Side-chain edits in a minibinder against a bacterial response regulator

The binder covers a surface of a bacterial response regulator formed by a partly hydrophobic helix and neighbouring loops, bordered by several glutamates. Structures and effects alike come from a computed assessment of the interface, not from measurement.

Target sequence: MGKGNILLVDDEEIVLVGWREELKSAGYTVRTASNPQKAIDMVREEKPDIVFTDLAMPKMDGVEVCRQIKAIYPDTEVVFVSGHPQEIEVHLMDFVNAGGRDEYLRKPLLENELIEVTEKICRELNRAGRVSDQSRNKPIDQ

Starting binder, 94 residues: GRLVEYYSQYYVIARPPGSTDDDDLRVFKNRFPPFEVDVEGLSYDELYEKLEEKAEEVFEENIHEFIGDLDPVEVSKPHFISVEDRERRLRARQ

Predicted starting complex, target first:
């Protein structure tokens, strides 16, 4: 059994490479998506425990990504990652209303910050009880 | 004016000179030495443009301290944090 299944969503692929390396070294199963539609498709294929998503992406913003993910798997935690302080003030409420967490990350991430937040959320999921990791997770028909 | 110090941070993918083997790629995450910017009277867009200009200078001067003789293949956009804000965020985590 792994420590958790993480999906990272950001339109800057090199950032995804770096973040994935950090989390994989900490024992997590990690997938990445460089665009919103790919992220949603990957969620449909296999349920992640946590999704970290950038807000400002071309074609579909992170609030809409969060909304669609929560419609597929209400139990998946979605975390907003911001590159600009103004995004937080303007968009955090919309993100939370879409089902996202009210705790967010600010770029640039500090040393070990991604790992620490991931561990915290995974502990919360374990206390609430988690779906077995022995079977493939599939979207529930909506 | 009002002087504020900023760090820039980049992700860099690099490889040995002449290599085309993807197995040779190394990923670096580096916070570069801080630089000062006079922020008085600047809009957010003006500040960001100035931060990018300074970050480029600092990158050029310092990148090989981090990657040695490797060649950079891909470089992220810079991300910025003021020295004071970084210290504040670090204290809040402890």
């Amino acid at each position: 059994m792994g420590k958790g299944n993480i999906l990272l969503v950001d339109d800057e692929e090199i950032v995804l490479v770096g973040w994935r390396e950090e989390l994989k070294s900490a024992g997590y199963t990690v997938r990445t998506a460089s665009n919103p539609q790919k992220a949603i498709d990957m969620v449909r294929e296999e349920k992640p425990d946590i999704v970290f998503t950038d807000l400002a992406m071309p074609k579909m913003d992170g609030v809409e990504v969060c909304r669609q993910i929560k419609a597929i798997y209400p139990d998946t935690e979605v975390v907003f990652v911001s590159g600009h302080p103004q995004e937080i003030e303007v968009h955090l409420m919309d993100f939370v209303n879409a089902g996202g967490r009210d705790e967010y990350l600010r770029k640039p991430l500090l040393e070990n910050e991604l790992i620490e937040v991931t561990e915290k959320i995974c502990r919360e999921l374990n206390r609430a009880g988690r779906v077995s990791d022995q079977s493939r997770n599939k979207p529930i028909d909506q | 004016g009002r002087l504020v110090e900023y760090y820039s941070q980049y992700y860099v993918i690099a490889r040995p000179p002449g290599s085309t083997d993807d197995d040779d790629l190394r990923v670096f995450k580096n916070r570069f030495p801080p630089f000062e910017v006079d922020v008085e009277g600047l809009s957010y867009d003006e500040l960001y443009e100035k931060l990018e200009e300074k970050a480029e200078e600092v990158f050029e001067e310092n990148i090989h301290e981090f990657i040695g003789d490797l060649d950079p293949v891909e470089v992220s956009k810079p991300h910025f944090i003021s020295v004071e804000d970084r210290e504040r965020r670090l204290r809040a985590r402890q």

Edited residues always belong to the binder. Each variant is made from and compared with the running best, initially the starting design.

1. S76->I replaces a loop serine that grazes target E12, I14 and V15. The edit is predicted to destabilize the complex greatly. No reliable pose emerges, possibly because a bulky, branched side chain does not fit this close to the target.

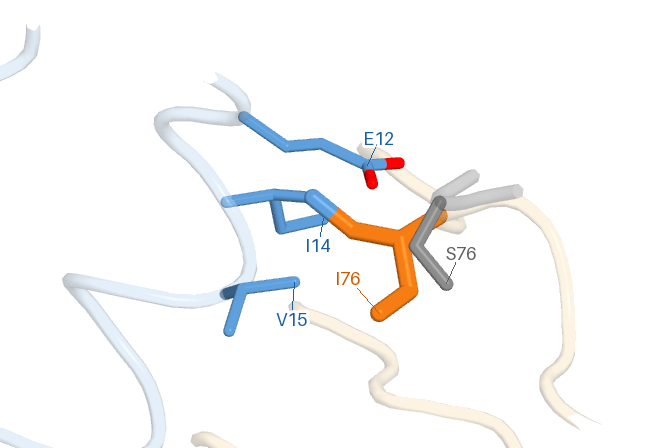
S76->I beside target E12, I14 and V15, with the old side chain gray, the new one orange and target residues blue. These views use one predicted model apiece and draw its polar contacts as dashes; the description keeps to bonds found in a majority of the models.

2. R89->Y and R93->K alter binder helix 2. R89 hydrogen-bonds to the backbone of target R106 and P108, lies against R106 and L110, and pairs with E113. R93 touches target L110 and E113, bonds to the E111 backbone and pairs with E116. Computed binding goes down. Y89 still packs and hydrogen-bonds to target E113, while K93 turns to target E103. Losing the arginines' backbone bonds and original salt bridges is a plausible cause.

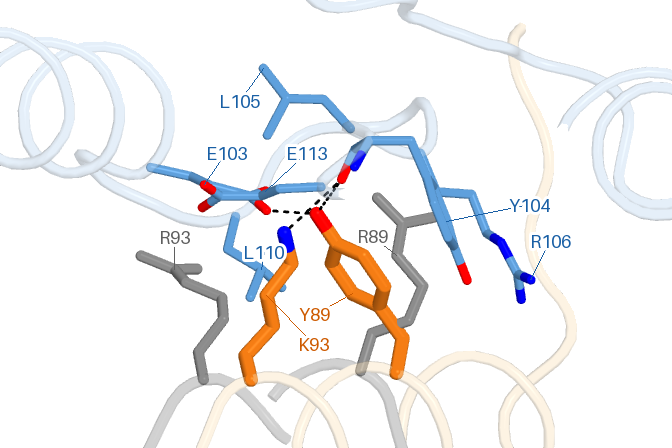
R89->Y and R93->K near target E103, R106, L110 and E113, with the old binder overlaid on the new pose.

3. R31->Y removes a strand 2 salt bridge to target E111, and L90->V shortens a helix 2 residue resting on target L110. Predicted affinity is about the same, and neither edit is kept. Y31 meets target P108 and bonds to the L109 backbone, perhaps offsetting the lost bridge, while V90 still reaches target L110.

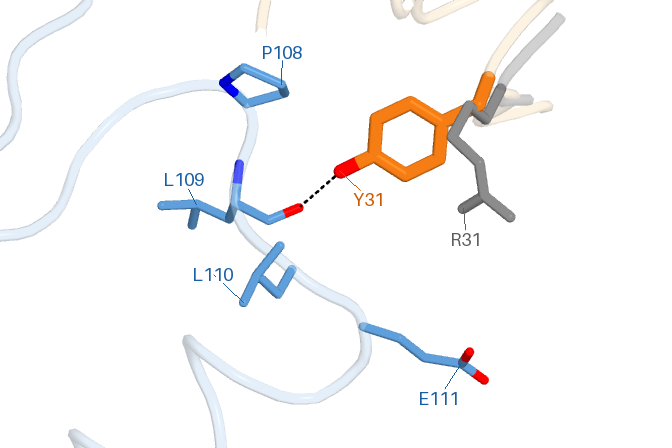
R31->Y with target P108, L109, L110 and E111.

4. Y11->S accompanies R89->N. Y11, on strand 1, covers target I14, V15 and G18 and hydrogen-bonds to W19, while R89 grips the target loop around P108. The result is a large predicted loss. The binder cannot be placed with confidence, which suggests that shortening both side chains removes too much support.

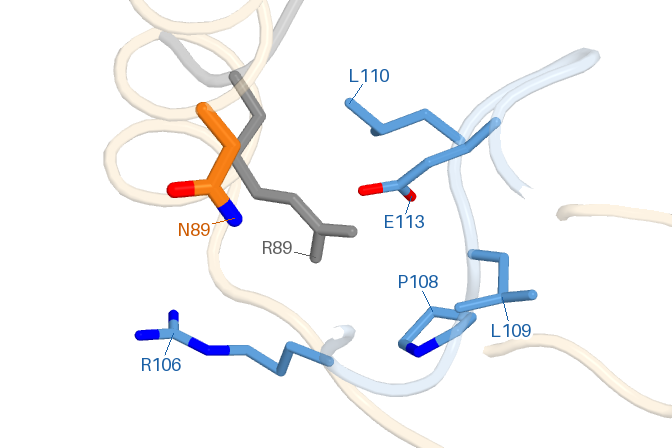
R89->N with target R106, P108, L110 and E113.

5. V75->M changes a strand 4 residue that skims target I14, and I81->Y a strand 5 residue lying on target P108. Together they are predicted to weaken binding. Both new side chains keep the old contacts, so the contacts do not explain the loss.

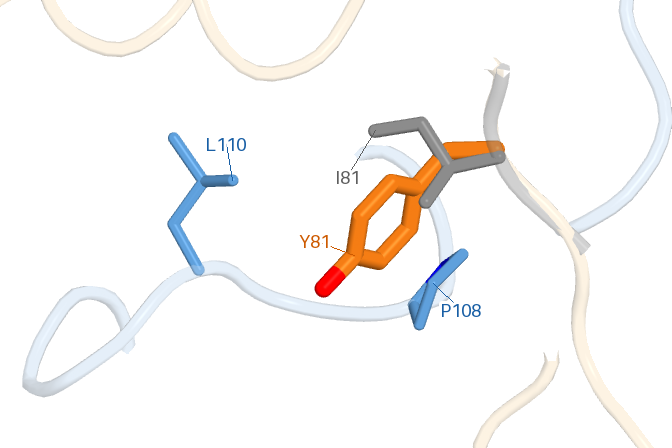
I81->Y beside target P108 and L110.

6. E74->M, on strand 4 against target I14, is paired with R89->D, which reverses the charge facing target E113. Computed binding goes down sharply. M74 still touches target I14. D89 pairs with target R106 and touches L110, but lacks the backbone bonds and the E113 bridge. The new ion pair may be a poor substitute, although neither edit is isolated.

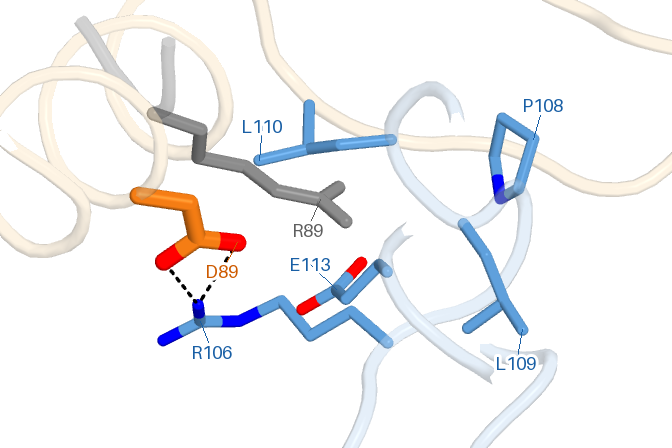
R89->D with target R106, P108, L110 and E113.

7. F80->Y alters a strand 5 residue at the fringe of target K107 and P108, and R93->E replaces the partner of target E116. Predicted affinity is lower. Y80 stays peripheral, whereas E93 sits near target E113 and E116. Repulsion there probably outweighs new contacts elsewhere, including a hydrogen bond from binder Y11 to target E22.

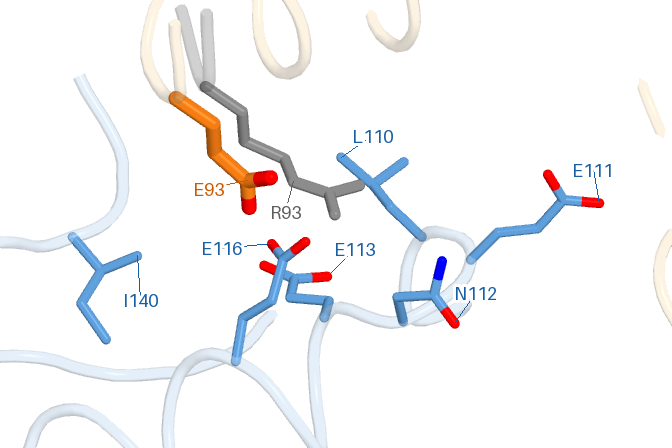
R93->E with target L110, E111, E113 and E116.

8. V27->R lengthens a strand 2 residue that scarcely reaches target V17, G18 and E21, while R89->W replaces the arginine bonded to the target loop. The pair is predicted to destabilize the complex severely. Without a dependable pose the cause is uncertain, but tryptophan is unlikely to reproduce arginine's polar network.

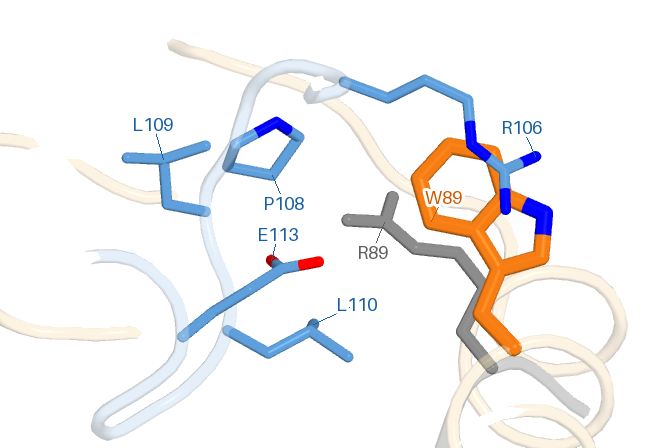
R89->W near target R106, P108, L110 and E113, with the variant overlaid on the earlier pose.

9. Y11->K exchanges the ring lying over target I14, V15 and G18 for a flexible cation. Predicted affinity is much lower. K11 retains target I14 and V15 but loses G18 and W19, and binder Y44 no longer packs against target H84. A charge is probably unwelcome on this largely nonpolar patch.

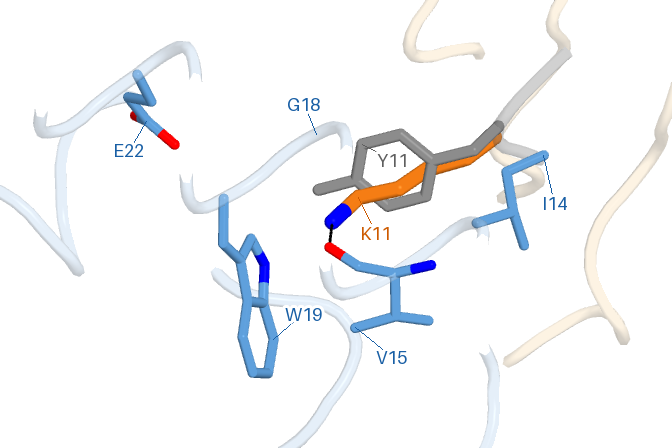
Y11->K with target I14, V15, G18 and W19.

10. Y11->Q replaces the same ring on the target helix, and F80->L changes the residue bordering target K107 and P108. Computed binding is essentially unchanged, so the starting design remains the running best. Q11 touches only target I14, and L80 stays marginal. A neutral side chain of this length may be tolerated better than lysine, or L80 may compensate.

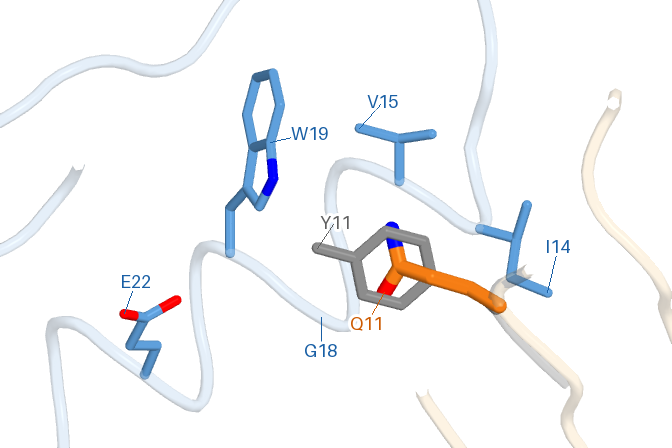
Y11->Q with target I14, V15, G18 and W19.

11. V27->L extends the valine that just brushes target V17, G18 and E21. The edit is predicted to strengthen binding and is carried forward. L27 settles against target V17, so its extra reach probably closes a hydrophobic gap.

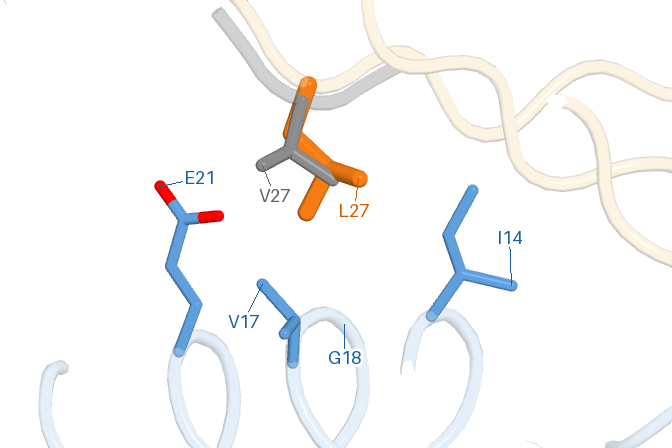
V27->L with target I14, V17, G18 and E21.

12. S76->T adds a methyl group near target E12, I14 and V15, and R89->M removes the charged group that bonds to the target backbone and E113. A large predicted loss follows. No trustworthy pose is obtained, and either crowding at binder position 76 or lost polar bonds at 89 could be responsible.

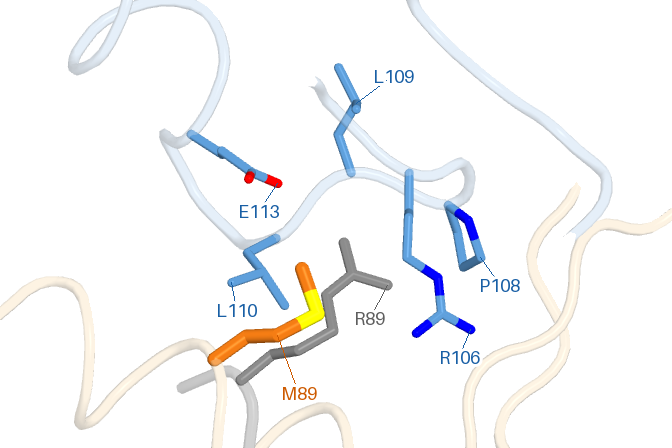
R89->M with target R106, P108, L110 and E113.

13. S76->H puts a ring in place of the serine beside target E12, I14 and V15. Computed binding goes down steeply. H76 and binder L27 now contact target I14, but binder E74 loses that contact, Y11 leaves target G18, and K77 loses its backbone hydrogen bond to target E12. Added bulk appears to displace the neighbouring interactions.

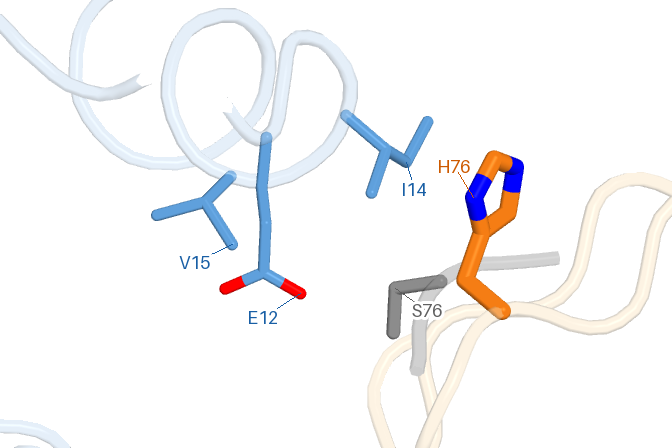
S76->H with target E12, I14 and V15.

14. L27->R replaces the leucine on target V17, and R93->E reverses the charge paired with target E116. This variant is predicted to weaken binding greatly. R27 keeps target V17 and gains a salt bridge to E21, but E93 faces target E113 and E116, and binder Y44 loses its hydrogen bond to target H84. Repulsion likely contributes, as in variant 7, though the share due to R27 is unknown.

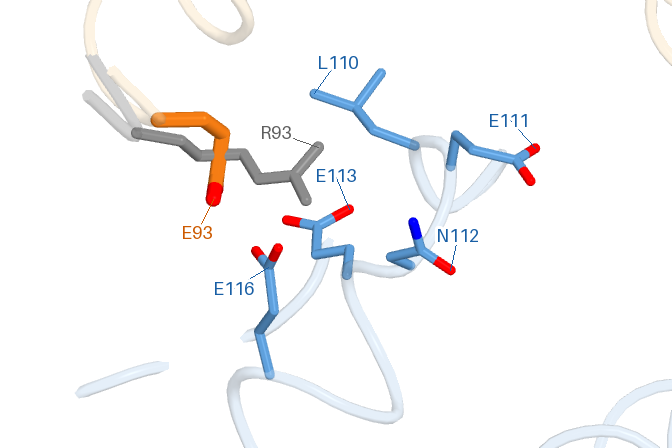
R93->E beside target L110, E111, E113 and E116.

15. Q9->Y and Y11->F alter strand 1, where Q9 rests on target P108 and Y11 hydrogen-bonds to target W19. Predicted affinity is higher, and both edits join the running best. Y9 lies on target P108, while F11 covers target I14, V15, G18 and W19. Binder R86 takes up contact with target L110 as R93 releases it, and Y44 loses its hydrogen bond to target H84. Better nonpolar packing may explain the gain, but neither edit can be credited alone.

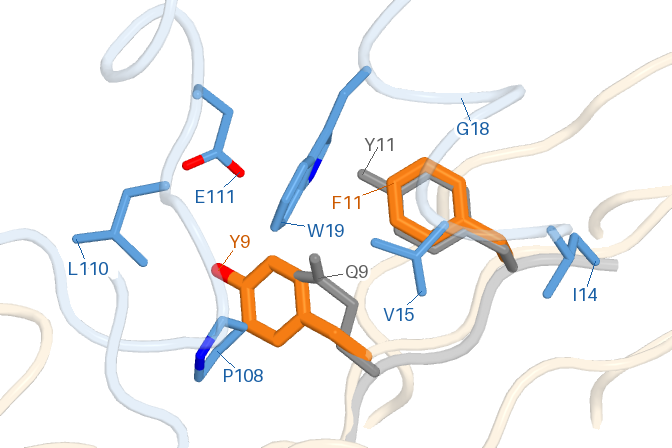
Q9->Y and Y11->F with target I14, V15, G18, W19 and P108.

16. P72->V changes a strand 4 residue with no persistent target contact, and H79->Q a strand 5 residue against target K107 and P108. The pair is predicted to stabilize the complex and is kept. V72 still makes no lasting contact and Q79 has the same partners, leaving the gain unexplained by contacts.

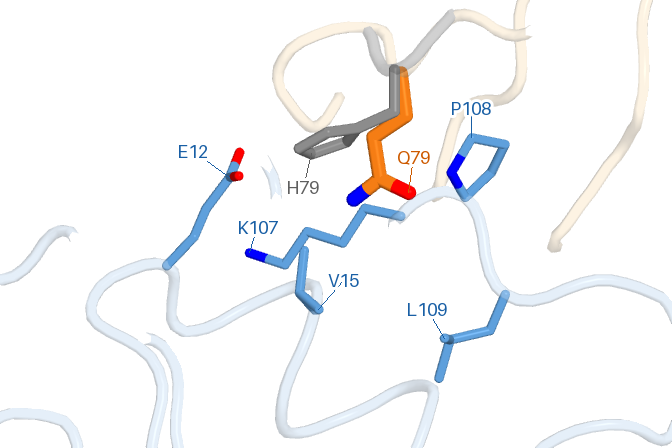
H79->Q with target E12, V15, K107 and P108.

Variant 16 is the best overall. It carries Q9->Y, Y11->F, V27->L, P72->V and H79->Q, its interface is modelled with confidence, and its predicted affinity is much higher than that of the start.

Final binder: GRLVEYYSYYFVIARPPGSTDDDDLRLFKNRFPPFEVDVEGLSYDELYEKLEEKAEEVFEENIHEFIGDLDVVEVSKPQFISVEDRERRLRARQ

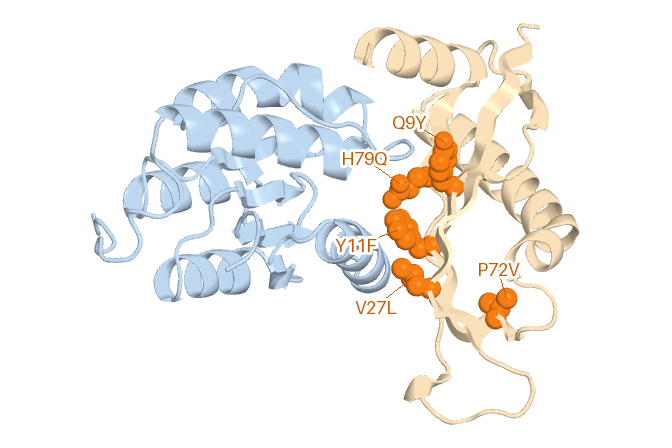
The final complex, with the target pale blue, the binder pale orange and side chains that differ from the start as orange spheres.

The predictions favor a binder that covers the target helix from I14 to W19 with nonpolar side chains, here F11, I13 and L27, and surrounds target P108 with uncharged ones, here Y9, Q79 and I81. They also favor arginines at binder positions 89 and 93, which can both bond to the target's loop backbone and pair with its E113 and E116. Binder K29, R31 and R86 add salt bridges to target E22 and E111, although R31 appears replaceable, and binder position 76 does best as a small serine. The choices to avoid in the binder are bulk at 76, lysine at 11 and, on the evidence of paired edits, an acid at 93 or the loss of arginine at 89.